Reshaping a nanobody against an Mrr-like domain

The surface this nanobody covers is a patch of helices and loops where phenylalanines lie among polar and charged side chains. It belongs to the restriction system protein Mrr-like N-terminal domain-containing protein of an Actinomycetes bacterium.

The target sequence is: MATSSSDSNLPSFNVLQEALLLMFKTFPGQSFTNLEIEKFVVQELGISDDAQKIPREKSRTELQYRLAWARTKAKGAGLIVRDGTKSWKSSP

The starting nanobody (VHH) is: QVQLVETGGGLVQAGGSLRLSCAASGRTSGINLMAWFRQAPGTEREFVALITSNGLPLYADSVKGRFVISRDNDKNMAYLQMNSLKSEDTAIYYCGAGVGRGFLGYLKAGNYDYWGQGTQVTVSS

Predicted starting complex, target first:
């Protein structure tokens, strides 16, 4: 069931990235896991249960895939750094 | 309509600990998050910590590493474990409940419709 209508149920990449960056801007110096970042973005943007279930290959959801890219881009821009294997914090 | 009742406040020496509880009753099924705010004399009510129904805790920087928020959704309870207390933690602590979506609005006290009466925490040197 990967159709164009399932893409319309998720916020755009830019909106997802803005919400992710907002977490780290609002709570500077605090460390968050991949799961905690997902929970924040879901709550901040009101992402529906159905949108959260949209699948991606390799057993990830589409949301998880897009958030992984958002974290990678934010790291590349010097805005966040890893704080352990699956955790992140704002750059010093 | 939701009623919130805080307990656990009191007088404690600096470096000590207290545990606050907030019991929610009424139409609690719509609560998305529970929070603690505090107010010292001459100040506005300030954010301390919140926890969402899906279990994400978030903290003000001033309490990070010292305070732990938790909740029991089945009992409609939120808890604030306050460790390593300082004199600047002296305040009335208020429990708030949010029924809407988002986080940013709930960092501001004015966006909560449901508050408890508050419980005094006093930290002496």

All structures and binding effects here are computed, not measured. Residues are numbered sequentially along each chain, with no antibody numbering scheme. Each design makes its swaps in the baseline, the best binder up to that point.

1. Which bin does N54D belong in: stronger binder, weaker binder or no change? Much weaker, by prediction. In CDR2, N54 rests against the target's K39 and forms a backbone hydrogen bond to it. Aspartate might seem a natural partner for lysine, yet the variant has no reliable binding position, suggesting that the neutral amide suits this spot better. N54 stays.

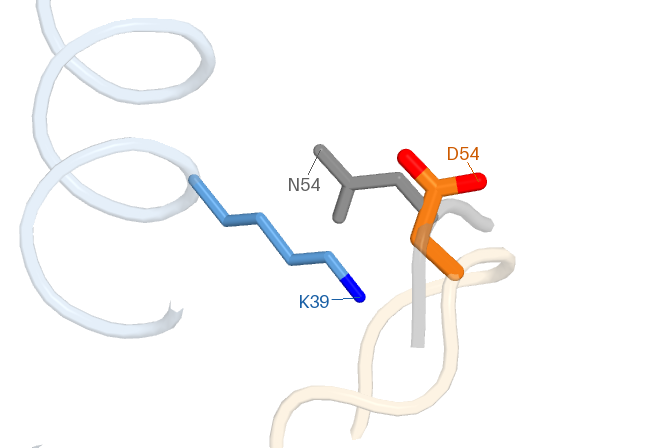
N54D beside target K39, with the old side chain gray, the new one orange and the target blue. Each close-up shows one of several predicted models, with close polar atoms joined by dashes; a bond that most other predictions lack is treated as absent in the text.

2. True or false: with L33V+L58M, the nanobody binds less well than the baseline? False; it is predicted to bind better. CDR1 position 33 only grazes the target's Q43 either way. In CDR2, methionine keeps leucine's contacts with target F27 and F32, and its flexibility may suit those rings. Binder R101 gains contact with target G46, while binder Y59 loses its backbone hydrogen bond to target Q30. Both swaps enter the baseline.

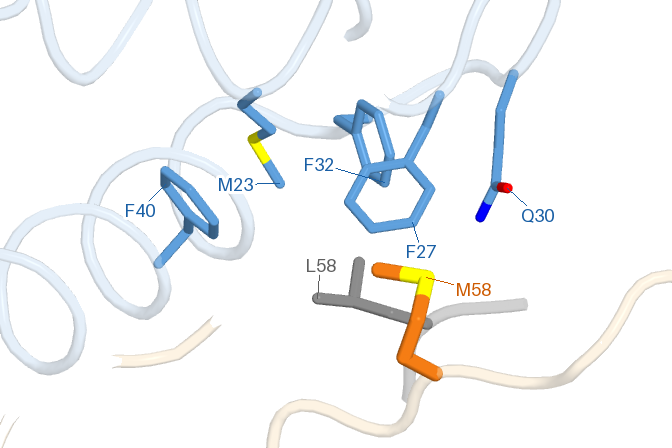
L58M among target M23, F27, F32 and F40.

3. What verdict would you give G100H+G102R? Unfavourable; modelled binding goes down. In CDR3, G102 hydrogen bonds backbone to backbone with the target's Q43, whereas arginine merely brushes target E44. H100 finds no lasting partner, and binder F103 stops packing against E44. The loop may need glycine's freedom to bend, and both glycines stay.

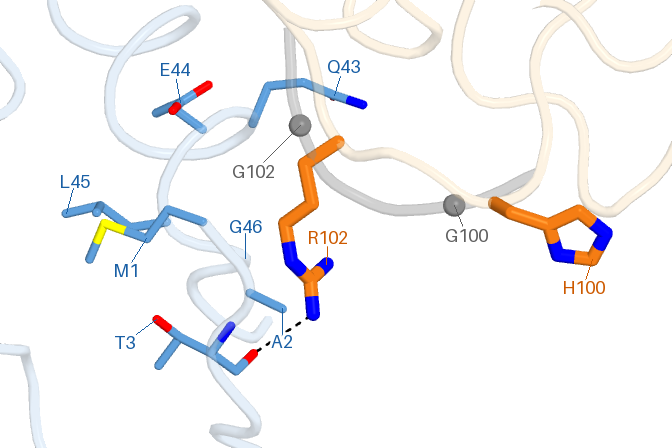
G100H+G102R near target Q43, E44, L45 and G46.

4. Does binding rise after L56W? No, it is predicted to fall sharply. L56 in CDR2 nestles against the target's E36, K39 and F40, and with tryptophan no convincing complex forms. The site seems matched to leucine's size and shape, so the baseline is unchanged.

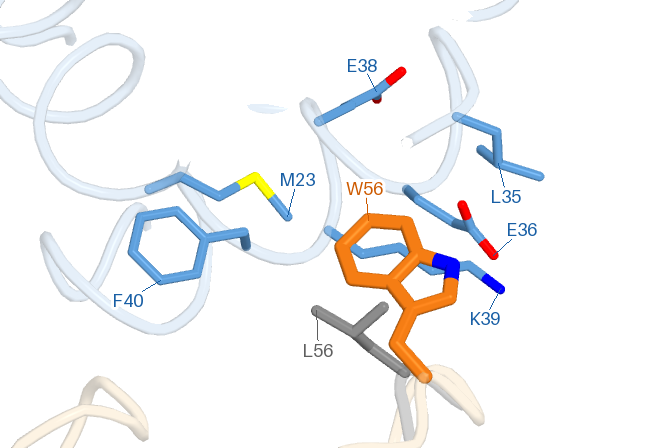
L56W laid onto the baseline pose, near target E36, K39 and F40.

5. Is the T52L design a stronger binder, a weaker one or the same? It is computed to be far weaker. T52 in CDR2 lies against the target's Q43, and leucine leaves the binder without a dependable placement. Threonine's compact, partly polar shape may be what fits beside glutamine. The swap is dropped.

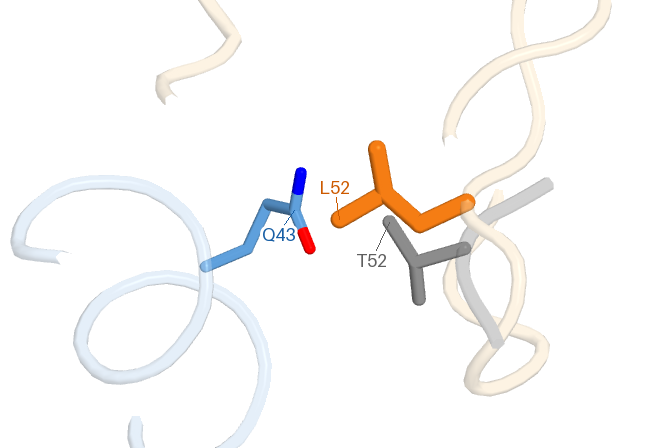
T52L beside target Q43.

6. Is it true that T52D+G55D+M58F+L107I binds less well than the baseline? True, and by a wide predicted margin. In the baseline, the three CDR2 positions meet target Q43, K39 (faintly) and the F27 and F32 rings, respectively, while L107 in CDR3 also leans on F27. The variant has no trustworthy pose. No single swap can be blamed, and none is kept.

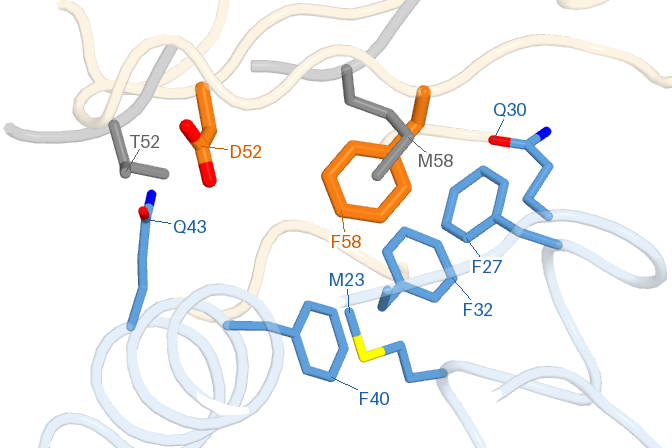
T52D+M58F with target F27, F32, F40 and Q43.

7. How would you judge V33P+G102Q? Very unfavourable; expected binding drops steeply. Proline loses a faint contact with target Q43, and Q102 trades glycine's backbone hydrogen bonds to Q43 for a glancing touch on target E44. New hydrogen bonds, from binder N32 to Q43 and from binder Y59 and D61 to target Q30, do not compensate. Both swaps restrict the backbone, which may distort the loops. The baseline stands.

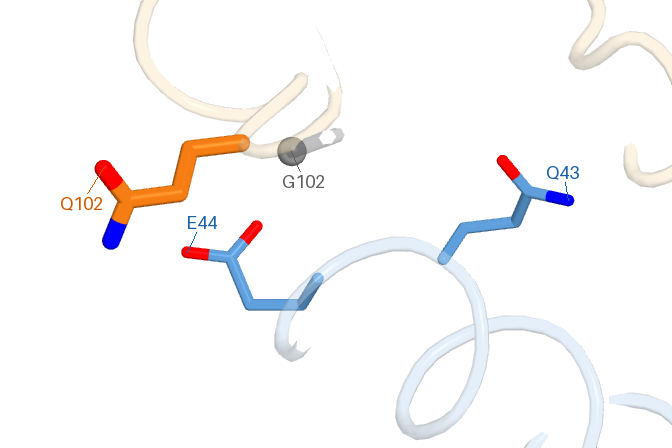
G102Q near target Q43 and E44.

8. Does G100E raise binding? No, computed binding falls. Glycine at this CDR3 position skims the target's Q43, while glutamate holds no steady contact, and binder D61 gains a hydrogen bond to target Q30. These contacts do not explain the decline. G100 stays.

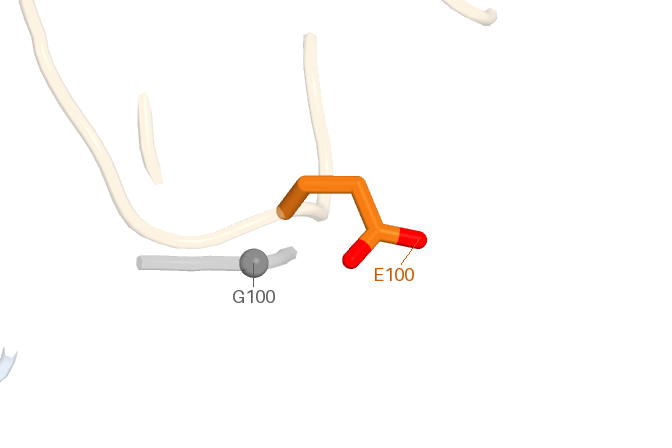
G100E, with no target residue near enough to draw.

9. Where would you sort T52Y: stronger, weaker or unchanged? Much weaker, in the prediction. Threonine's packing against target Q43 gives way to an uncertain pose. Tyrosine also carries a hydroxyl, so that group alone seems insufficient without threonine's size and shape. T52 is retained.

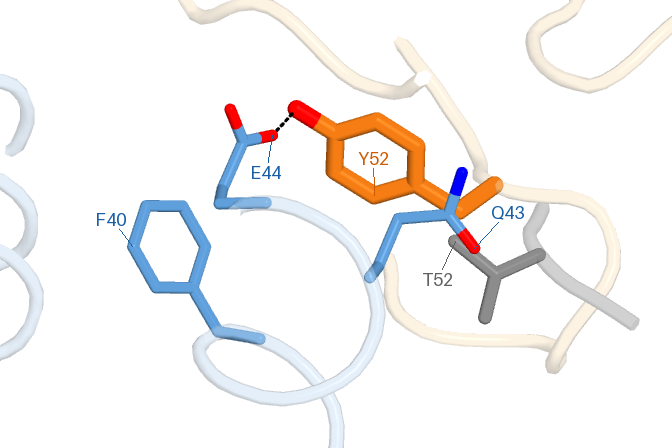
T52Y near target F40, Q43 and E44.

10. True or false: V33H+L104Y falls short of the baseline? True; it is predicted to bind less well. L104 in CDR3 covers target L22, T26, F27 and F40 and bonds through its backbone to target E44, whereas tyrosine only brushes E44. H33 now packs against target Q43, but binder N54 lets go of target K39, and binder G102 loses its bond to the Q43 backbone. The losses apparently outweigh the gains, and neither swap is kept.

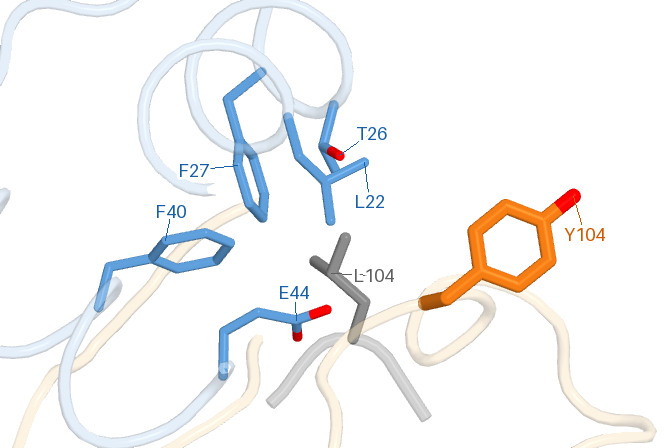
L104Y with target L22, T26, F27, F40 and E44.

11. What is the verdict on M58L? Unfavourable; modelled binding decreases. Leucine touches the same target rings, F27 and F32, and binder Y59 even recovers its backbone hydrogen bond to target Q30. This lone reversal shows that methionine is preferred in this baseline, perhaps through a subtly better fit. M58 stays.

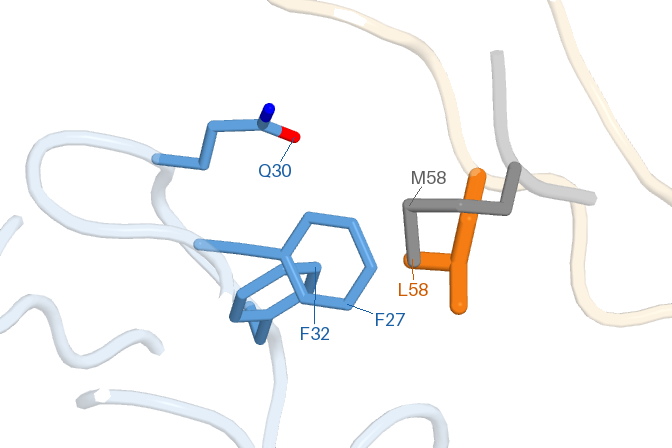
M58L beside target F27, Q30 and F32.

12. Does binding go up with N32R+V33I+L56V+L104Y? No, it is predicted to fall a long way. Binder R32 and S53 gain hydrogen bonds to target Q43, which I33 still only grazes, but binder G102 loses its own. The shorter V56 no longer reaches target F40, and Y104 misses both F27 and F40. Poorer coverage of these rings may contribute, although binder M58 picks up F40. All four swaps are discarded.

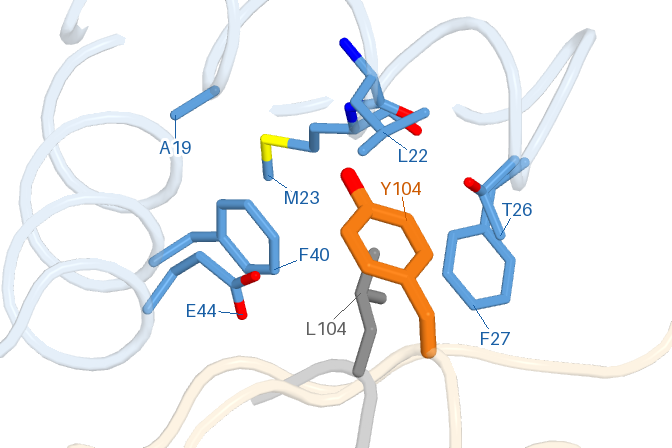
L104Y among target L22, T26, F27, F40 and E44.

13. Stronger, weaker or no change: which describes N32F+T52N+L56G+R101Y? Far weaker, as modelled. No credible pose remains. Glycine removes the side chain that lay across target E36, K39 and F40, while the other swaps alter residues facing target Q43, E44 and G46. Their effects cannot be separated, and the baseline holds.

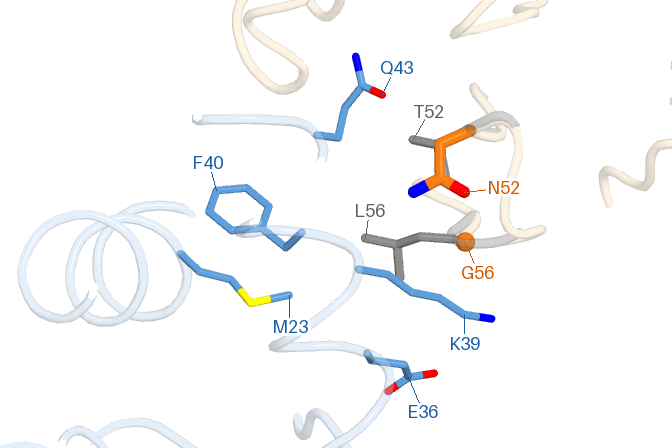
T52N+L56G laid onto the baseline pose, near target E36, K39, F40 and Q43.

14. Is it true that L104R binds less well than the baseline? False; predicted binding improves. Of leucine's target contacts, arginine keeps only L22. Elsewhere, binder N32 and Y59 gain backbone hydrogen bonds to target Q43 and Q30, and binder M58 reaches target M23. Binder N54 releases target K39 and binder G102 loses its bond to the Q43 backbone, so neither link is indispensable. Positive charge near target E44 may help, though no salt bridge appears in this model. This becomes the baseline.

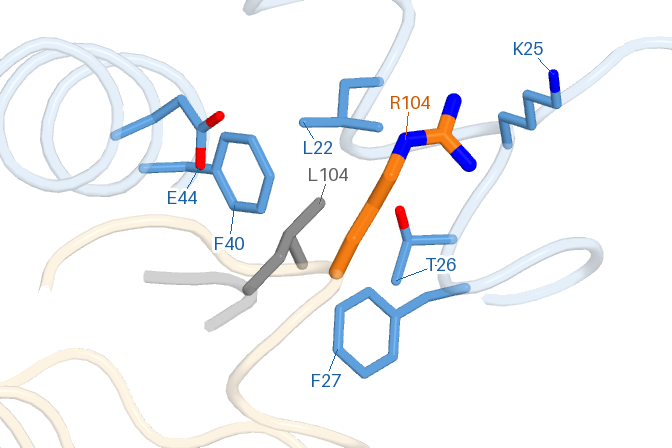
L104R with target L22, T26, F27, F40 and E44.

15. What verdict does N32Y+L107Q earn? Strongly unfavourable; computed binding plunges. In the baseline, N32 bonds through its backbone to target Q43, and L107 rests on target T26 and F27. The variant finds no settled position. Added bulk in CDR1 or added polarity in CDR3 could be responsible, and neither swap is kept.

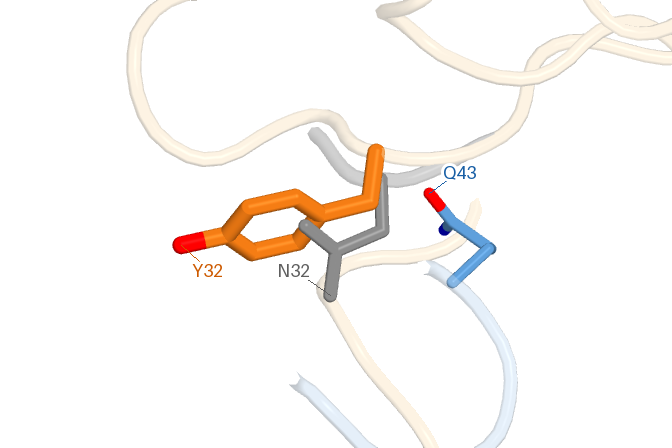
N32Y laid onto the baseline pose, beside target Q43.

16. Does M58Y+R104D increase binding? No, expected binding falls heavily. M58 sits among target M23, F27 and F32, and R104 against target L22, but the variant cannot be placed reliably. A rigid ring may crowd the first site, or aspartate may be repelled by target E44. The baseline is unchanged.

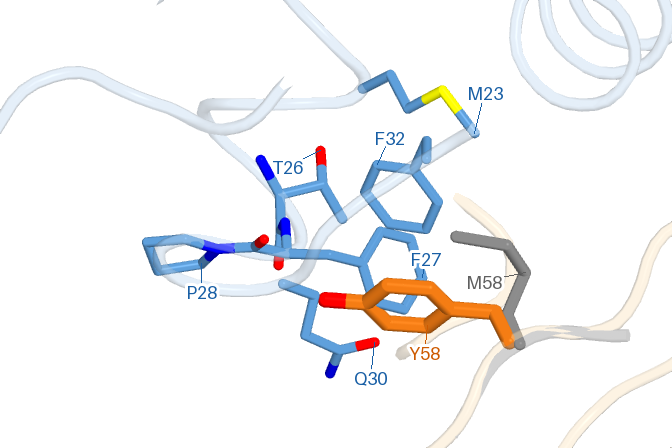
M58Y laid onto the baseline pose, near target M23, F27 and F32.

17. Which bin takes N32R+M58L+F103I+L107N: stronger, weaker or no change? Stronger, by prediction. R32 keeps the backbone bond to target Q43, and L58 exchanges target M23 for F40. I103 still packs against F40 and Q43, though no longer against target E44. N107 holds target T26 but leaves F27, which binder framework residue F47 now covers. Binder S53 gains a hydrogen bond to Q43 as Y106 loses one, and binder R104 forms a backbone hydrogen bond and a salt bridge with E44. Credit belongs to the set, and all four swaps enter the baseline.

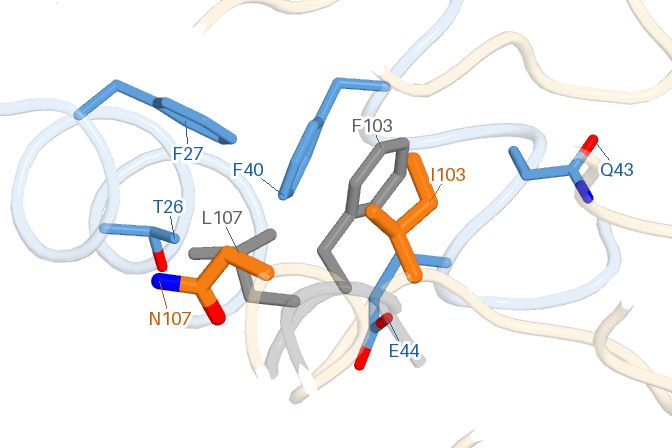
F103I+L107N with target T26, F27, F40, Q43 and E44.

18. True or false: T52S+L56E+R101H+R104N binds less well than the baseline? True; modelled binding is far poorer. No dependable complex emerges. R101 hardly touches the target, but L56E puts an acid near target E36 and F40, R104N removes the charge paired with target E44, and T52S trims the side chain facing target Q43. Any of these could matter, and none is kept.

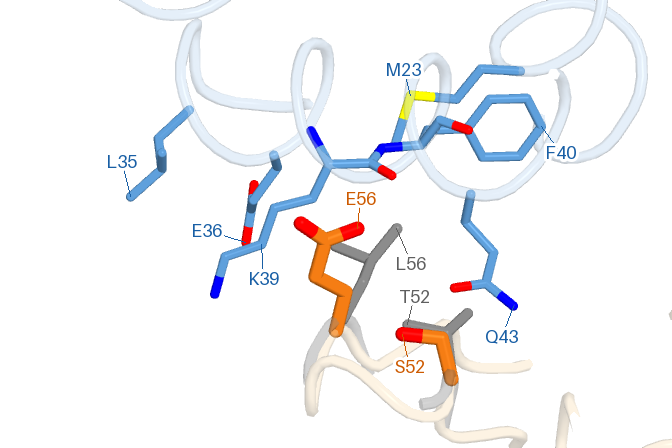
T52S+L56E laid onto the baseline pose, near target E36, K39, F40 and Q43.

19. What verdict would you give V33S+N54H+L58R+Y59G? Very unfavourable; predicted binding drops greatly. The binder shifts on the target. R58 retains target F27 and bonds to the T26 backbone but abandons F32 and F40, plausibly because charge suits those rings poorly. H54 bonds to target Q43 instead of K39, G59 loses target Q30, and S33 has no steady partner. Binder R32 and T52 also lose their hold on Q43. The baseline stands.

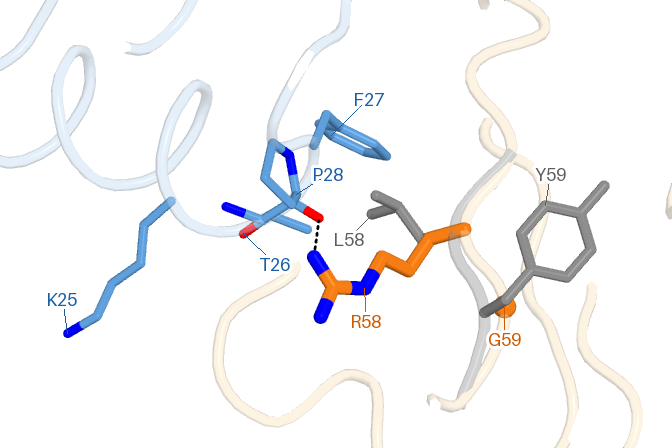
L58R+Y59G near target T26 and F27, with the old binder laid onto the new pose.

The best overall is design 17, which has a confidently modelled interface and is predicted to bind far better than the start. It carries N32R+L33V+F103I+L104R+L107N, with position 58 back at leucine.

Its sequence is: QVQLVETGGGLVQAGGSLRLSCAASGRTSGIRVMAWFRQAPGTEREFVALITSNGLPLYADSVKGRFVISRDNDKNMAYLQMNSLKSEDTAIYYCGAGVGRGIRGYNKAGNYDYWGQGTQVTVSS

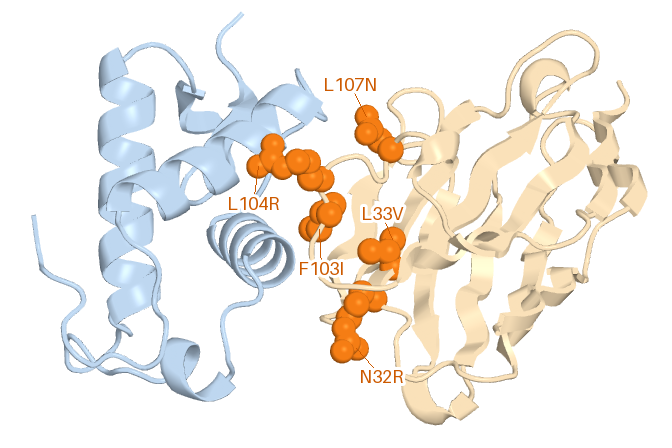
The whole final complex, with the target pale blue, the binder pale orange and side chains that differ from the start as orange spheres.

What does this target want from a binder? The predictions favour nonpolar cover for its F27, F32 and F40: leucine at binder position 56, methionine or leucine at 58 depending on the other swaps, and isoleucine or phenylalanine at 103, joined by framework F47. Around that patch they favour the binder's compact T52 against target Q43, its neutral N54 beside target K39, and arginine at 104, long enough to lie on target L22 while pairing with E44. Hydrogen bonds from binder positions 32 and 53 to target Q43, and from 59, 61 and 64 to target Q30, line the edges.

The predictions disfavour bulk at binder positions 52 and 56, an acid at 54 or 100 and, on evidence from combined swaps only, replacing G102 or placing tyrosine at 104. They also warn against chasing extra hydrogen bonds at the rim, which appear in losing designs as well as winning ones.